# Designing a nanobody against a y4mF family transcriptional regulator

The target is a y4mF family transcriptional regulator from Eubacteriales, or possibly one domain of it: MDPRIKDIGKRIKQARKEHSLSQADLADKMNVSTSYISDIENGKINFSLDTIMRLTESLQISADWLLQTDTPYVKNIHAAEIDNLLSDCTS

The starting binder is a 116-residue nanobody: QVQLQESGGGLVQAGGSLRLSCAASGNISSIDTMGWYRQAPGKEREFVAGIYDGRTNYADSVKGRFTISRDNAKNTVYLQMNSLKPEDTAVYYCAAQDGSTDEQYWGQGTQVTVSS

Folding the sequences together gives this model.
Amino acid sequence: MDPRIKDIGKRIKQARKEHSLSQADLADKMNVSTSYISDIENGKINFSLDTIMRLTESLQISADWLLQTDTPYVKNIHAAEIDNLLSDCTS
Amino acid sequence: QVQLQESGGGLVQAGGSLRLSCAASGNISSIDTMGWYRQAPGKEREFVAGIYDGRTNYADSVKGRFTISRDNAKNTVYLQMNSLKPEDTAVYYCAAQDGSTDEQYWGQGTQVTVSS
Repeated sequence: MDPRIKDIGKRIKQARKEHSLSQADLADKMNVSTSYISDIENGKINFSLDTIMRLTESLQISADWLLQTDTPYVKNIHAAEIDNLLSDCTS
Repeated sequence: QVQLQESGGGLVQAGGSLRLSCAASGNISSIDTMGWYRQAPGKEREFVAGIYDGRTNYADSVKGRFTISRDNAKNTVYLQMNSLKPEDTAVYYCAAQDGSTDEQYWGQGTQVTVSS
């Protein structure tokens, strides 16, 4: 299992706890089983795009925050390079 | 093992106030979330209020009327219920969650009855 999946699961658990939700509560909000939430939080299953969208809605978090990794790309914030490339394309 | 003991329930007239208490005992060092749920006759148990790391959350139906607080020294959570309505009539359950195992613990419940 990709270790990034385990880290994302930990962030899901943190966000759930910050909303004072049990795993059963989150499962109800997402219309899934409690065991599905447990599997997600413990990194036992991969995430679909649909699952990510429903989690971010239910927990009022951004996909960027949820999916972040400790890769250099995230830490460097390549937004400035992307903005420069986009500026070149607009003319 | 964690034990939760609720107290403070009873009968109150609409518009009145009531304060619930829930004391936690046992192996409580890793309990990080405490809160309240309620269950009215014939309905599913529903979330009322919770507290995690000093952050509070409320069901929409009780926002502005109920206040949750926690005394960490006593490992006790409180629910101050103001402006009570007949719709608040339910058995109120204290809940606690272990931050390490995700195990959810429940109290025995305390009856709150709001008469019109």

The site runs mainly from target Lys13 to Asp25: the charged end of one helix, a short loop of Ser20, Leu21 and Ser22, and the start of the next helix. Numbering is sequential along each chain and follows no antibody scheme. All structures and outcomes here are computed predictions, with no binding measured.

Initially, binder Asp32, Arg55 and Asp102 form salt bridges with the first helix, while Tyr52 lies against it. Binder Thr33, Phe47 and Asn57 gather around target Ser20, and binder Tyr37 hydrogen-bonds to target Asp25. Every substitution is in the binder, and each mutant is built from and compared with the current lead, the best design so far.

## Arg55 to Lys and Gln97 to Thr

This mutant ranks better than the start and becomes the current lead. In CDR2, Lys55 still rests against target Glu18 but lacks arginine's salt bridge. In CDR3, the shorter Thr97 gives up hydrogen bonds to target Arg16 and Lys17, while the Gly99 backbone switches its bond from target Lys13 to Lys17. These contacts do not readily explain the gain.

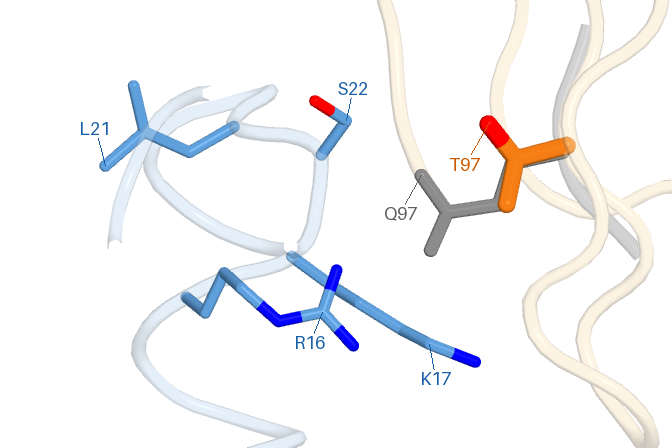
Gln97 to Thr near target Arg16, Lys17, Leu21 and Ser22, with the old side chain gray, the new one orange and target residues blue. Each close-up shows one of several predicted models, with close polar atoms joined by dashes; the discussion ignores those that don't recur across predictions.

## Lys55 to Arg and Asn57 to Ala

The pair ranks far worse, and the binder cannot be placed reliably. Alanine cannot make Asn57's hydrogen bonds to target Ser20 and the Glu18 backbone. That may matter in this lead's arrangement, but the effect cannot be separated from restoring Arg55.

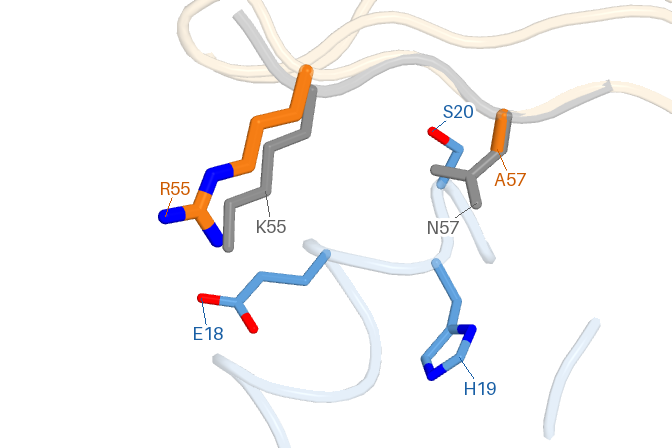
Asn57 to Ala and Lys55 to Arg, overlaid on the lead's pose beside target Glu18, His19 and Ser20.

## Thr33 to Pro, Gly50 to Lys and Tyr52 to Pro

The result is a much poorer predicted binder with no dependable pose. In the lead, Tyr52 covers target Gln14, Lys17 and Glu18, the Gly50 backbone bonds to target Ser20, and Thr33 makes only glancing contact. Prolines could distort both CDRs, and lysine may not fit where glycine sits.

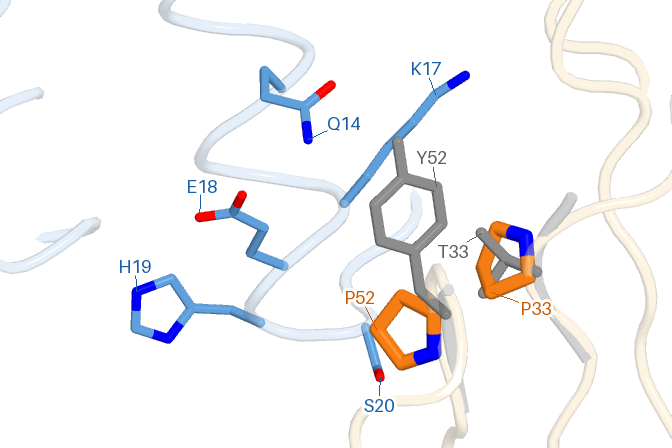
Tyr52 to Pro and Thr33 to Pro on the lead's pose, near target Gln14, Lys17, Glu18 and Ser20.

## Asp32 to Thr, Asn57 to Asp and Asp102 to Pro

Together these are predicted to be very harmful, leaving the complex uncertain. They remove the carboxylates that pair Asp32 with target Lys17 and Asp102 with target Lys13 and Arg16, and add one near target Glu18. Poorer charge matching is a plausible cause.

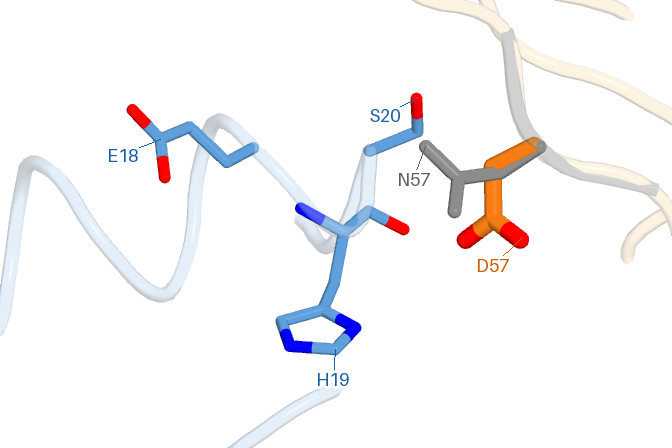
Asn57 to Asp on the lead's pose, beside target Glu18, His19 and Ser20.

## Tyr52 to Asn and Gly99 to Asp

This mutant ranks far worse and finds no convincing placement. Asparagine offers the target helix much less surface than tyrosine does. Aspartate may also restrict the CDR3 backbone where Gly99 bonds to target Lys17.

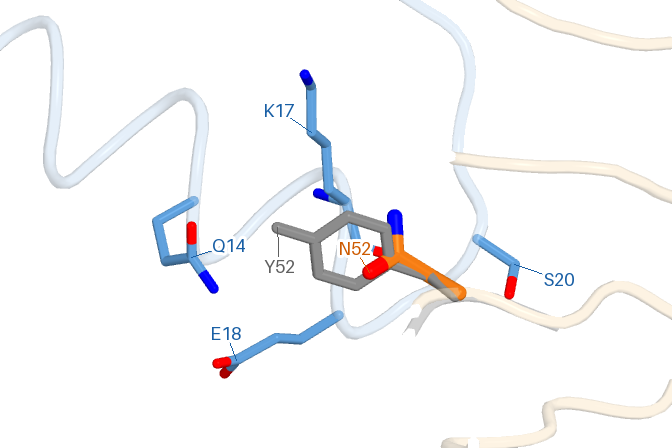
Tyr52 to Asn on the lead's pose, facing target Gln14, Lys17 and Glu18.

## Ile51 to His, Tyr52 to Phe and Asp102 to Gly

Predicted binding is far poorer, with no trustworthy pose. Phenylalanine keeps Tyr52's ring, but glycine removes Asp102's salt bridges and its side-chain contact with target Gln23. Ile51 only grazes target Ser20, so any effect there may come through the nanobody's own packing.

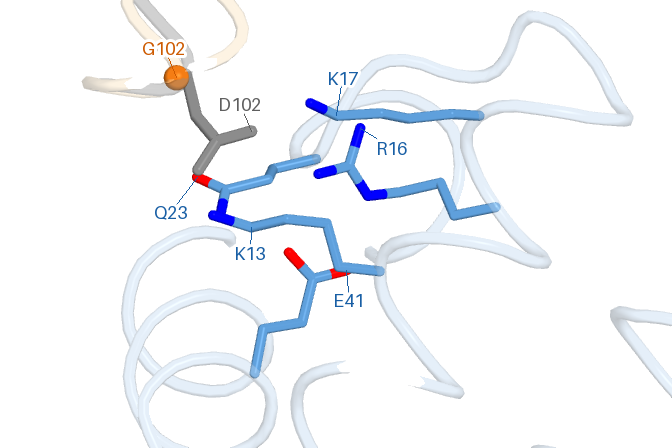
Asp102 to Gly on the lead's pose, among target Lys13, Arg16, Gln23 and Glu41.

## Asp32 to Ser and Lys55 to Thr

These two rank far worse, and the binder's position becomes unclear. Serine cannot replace Asp32's salt bridge to target Lys17, and threonine may fall short of target Glu18, which Lys55 touches. Either loss of complementary charge could contribute.

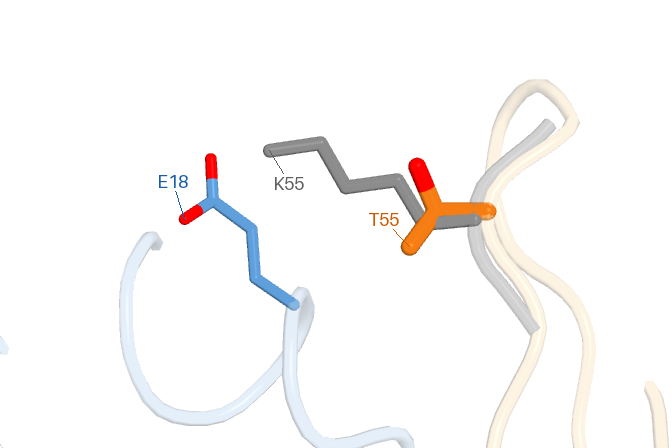
Lys55 to Thr on the lead's pose, next to target Glu18.

## Thr33 to Ser, Thr97 to Ile and Gln104 to Arg

This mutant is a far better predicted binder and takes over as the current lead. The pose shifts, and three positions that had little or no contact now engage. Ser33 sits against target Lys17 and hydrogen-bonds to its backbone. Ile97 lays its hydrophobic side chain across target Lys17, Ser20, Leu21 and Ser22. Arg104, long and positively charged, bonds to the target's Ser20 backbone and forms a salt bridge with its Asp25.

The binder's Met34 and Gly35 backbones also gain bonds to target Ser20. Binder Tyr37 leaves target Asp25 for the His19 backbone, and binder Asp32 loses its packing against target Lys17. A closer fit around the target loop probably explains the gain, though no single substitution can claim it.

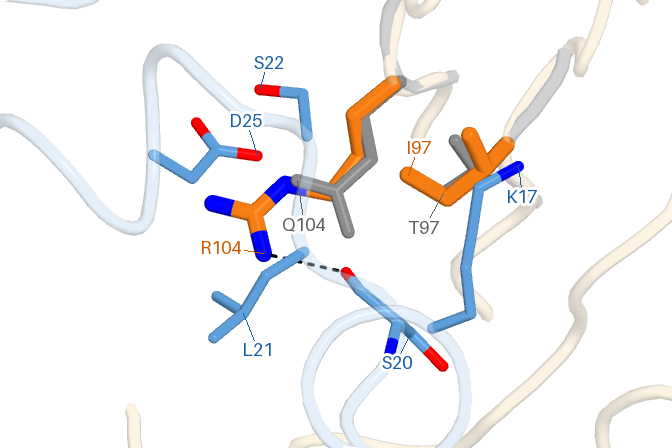
Thr97 to Ile and Gln104 to Arg near target Lys17, Ser20, Leu21, Ser22 and Asp25, with the old binder overlaid on the new pose.

## Ser33 to Asp and Gly35 to Trp

The combination ranks far worse and yields no reliable complex. Both CDR1 positions lie close against the target in the lead. Aspartate is ill suited to donating a hydrogen bond to the target's Lys17 backbone, and tryptophan probably crowds target Ser20.

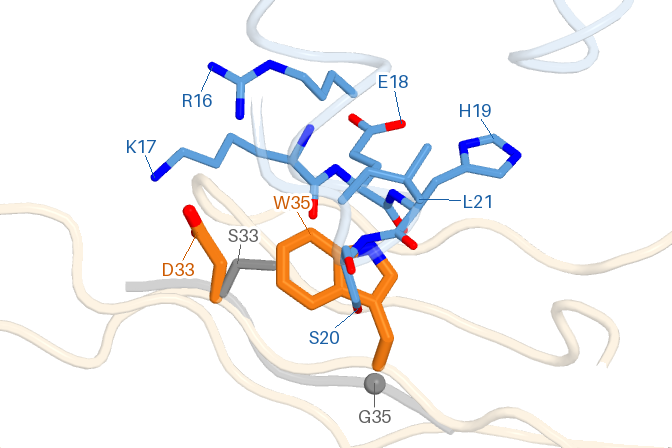
Ser33 to Asp and Gly35 to Trp on the lead's pose, along target Arg16 through Leu21.

## Tyr52 to Ser and Asp53 to Ile

This pair is predicted to be strongly harmful, with the pose left in doubt. Asp53 only brushes target Gln14, whereas Tyr52 spans target Gln14, Lys17 and Glu18. Losing the ring is the likelier cause, although it is not tested alone.

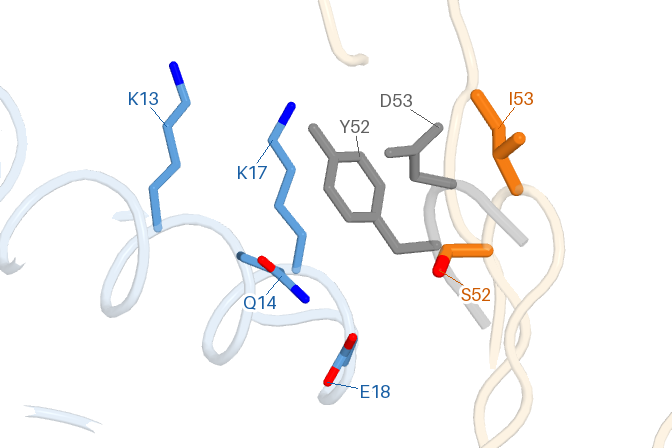
Tyr52 to Ser and Asp53 to Ile beside target Lys13, Gln14, Lys17 and Glu18.

## Met34 to Tyr, Ile51 to Asp and Asp102 to His

The mutant ranks far worse and has no credible placement. Histidine removes the negative charge with which Asp102 pairs with target Arg16. Positions 34 and 51 usually face a nanobody's core, where extra bulk or charge could unsettle the binding loops.

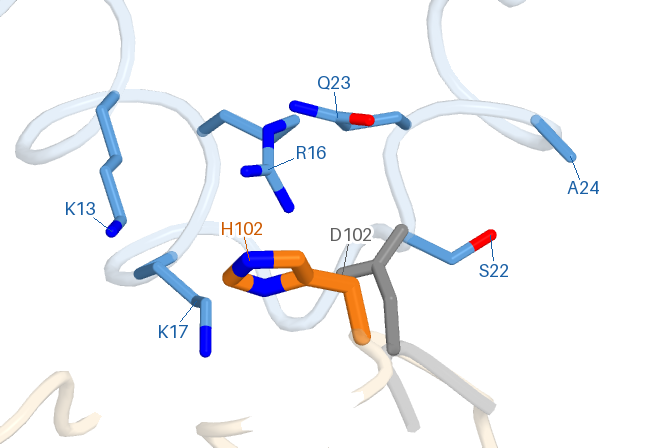
Asp102 to His on the lead's pose, near target Arg16, Ser22 and Gln23.

## Met34 to His and Gly35 to Leu

These substitutions give a much poorer predicted binder. Leu35 and binder Phe47 now touch target Ser20, but the backbone bonds to it from positions 34 and 35 disappear. Binder Ser33 also loses target Lys17, and binder Asn57 replaces Tyr37 in bonding to the target's His19 backbone. Added bulk at 35 may hold the target loop away from CDR1.

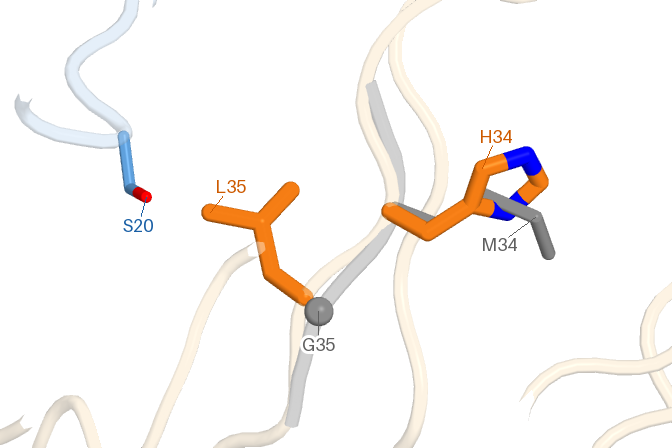
Gly35 to Leu and Met34 to His at target Ser20, with the old binder overlaid on the new pose.

## Asp32 to Glu, Asn57 to His and Tyr58 to Glu

This set ranks worse. Glu32 preserves the salt bridge to target Lys17, and Glu58 makes no lasting contact. His57 trades a hydrogen bond to target Glu18 for broader packing over target Glu18, His19 and Gln60. The larger ring may disturb the fit, since binder Met34 loses its bond to target Ser20 and binder Ile97 its contact with target Lys17.

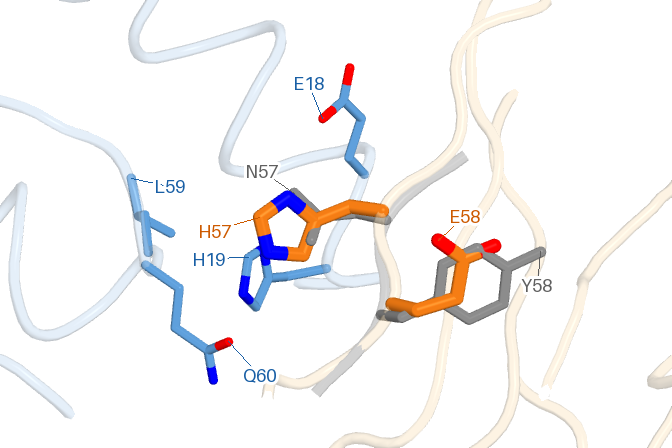
Asn57 to His and Tyr58 to Glu near target Glu18, His19, Leu59 and Gln60.

## Tyr52 to Val and Asp102 to Ser

The ranking falls sharply, and no well-defined pose emerges. The binder gives up both its ring against the target helix and its salt bridge to target Arg16, which plausibly loosens two parts of the interface at once.

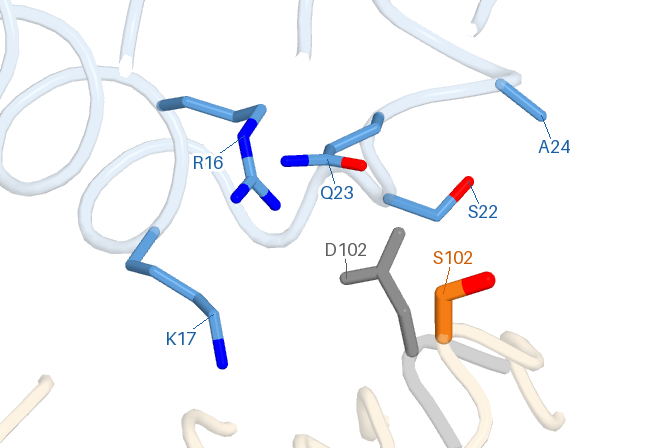
Asp102 to Ser on the lead's pose, beside target Arg16, Ser22 and Gln23.

## Ser33 to Thr, Tyr52 to Phe and Asp53 to His

This mutant ranks far worse. Thr33 touches target Ser20 instead of bonding to the Lys17 backbone, and neither Phe52 nor His53 keeps contact with target Gln14. Binder Met34, Gly35 and Tyr37 lose their hydrogen bonds, while Asp32, Phe47 and Asn57 regain their starting contacts. The binder seems to slip back toward its original arrangement, perhaps because of threonine's extra methyl group.

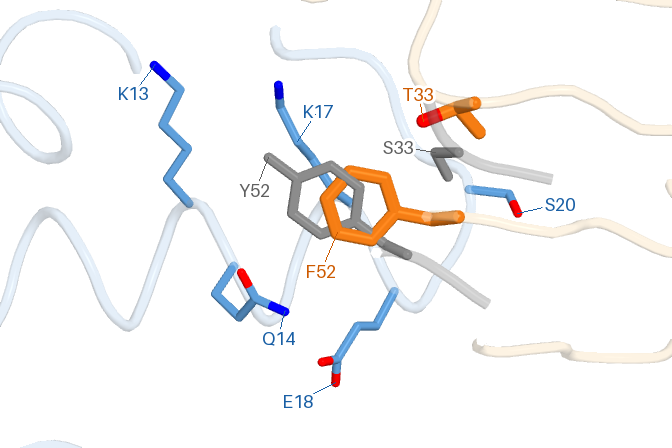
Tyr52 to Phe and Ser33 to Thr near target Gln14, Lys17, Glu18 and Ser20.

## Thr56 to Ser and Asn57 to Ala

The pair is predicted to be helpful, and both substitutions enter the current lead. Position 56 remains at the fringe of target Glu18, and Ala57 rests against that residue without asparagine's hydrogen bond. Binder Met34 also loses its bond to target Ser20, so the contacts leave the gain unexplained.

Ala57 appeared earlier in a far worse mutant, alongside Arg55. Asn57 then bonded to target Ser20 as well, so the shifted pose may have made it dispensable.

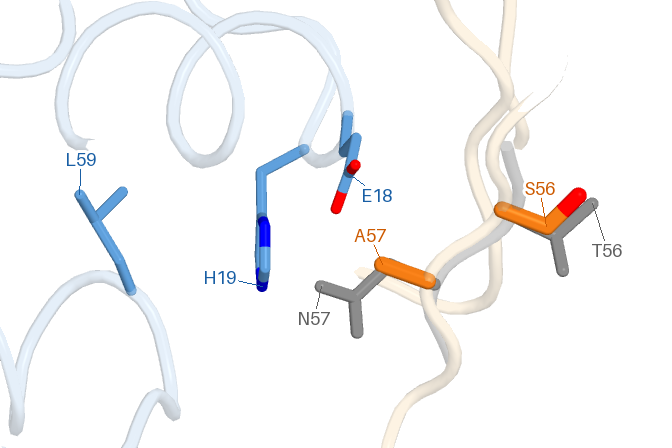
Asn57 to Ala and Thr56 to Ser beside target Glu18, His19 and Leu59.

## Tyr52 to Val, Lys55 to His and Ile97 to Val

The mutant is a poorer predicted binder. Val52 loses target Gln14, Val97 keeps the target loop but no longer reaches its Lys17, and His55 stays peripheral. Binder Ser33 also loses its hydrogen bond. The two smaller side chains probably cover the helix less fully.

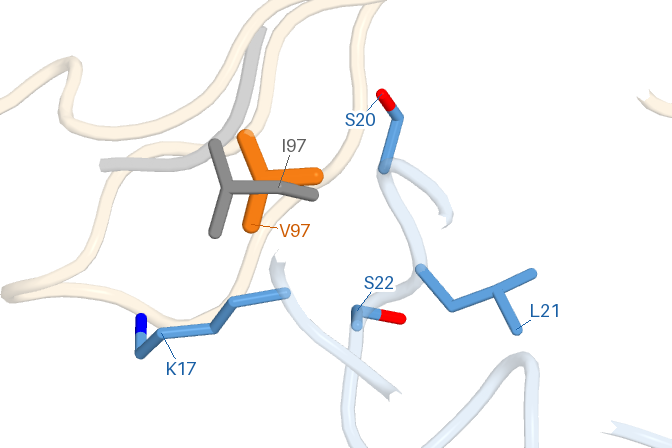
Ile97 to Val against target Lys17, Ser20, Leu21 and Ser22.

## The final design and what this target wants

The best design is the lead produced by Thr56 to Ser and Asn57 to Ala: QVQLQESGGGLVQAGGSLRLSCAASGNISSIDSMGWYRQAPGKEREFVAGIYDGKSAYADSVKGRFTISRDNAKNTVYLQMNSLKPEDTAVYYCAAIDGSTDERYWGQGTQVTVSS

It differs from the start at Ser33, Lys55, Ser56, Ala57, Ile97 and Arg104, ranks far better, and has a confidently predicted interface.

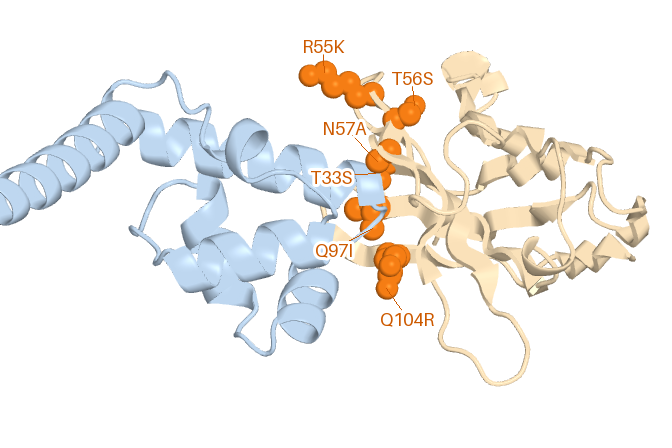
The final complex, with the target pale blue, the binder pale orange and side chains that differ from the start as orange spheres.

The predictions favor a close fit around the target's Ser20 loop. On the binder, that means a small hydrogen-bond donor at 33, glycine at 35 and a hydrophobic side chain of isoleucine's reach at 97. Tyr52 covers target Gln14, Lys17 and Glu18, while framework Tyr37 and Phe47 meet target His19. Alanine suffices at 57 in this pose. Three charge pairs complete the interface: binder Asp32 with target Lys17, binder Asp102 with target Arg16, and binder Arg104 with target Asp25.

The predictions disfavor added bulk at 33 or 35, replacing Tyr52, and removing the acids at 32 or 102. Because every mutant combines substitutions, these preferences are inferred from recurring patterns and modelled contacts.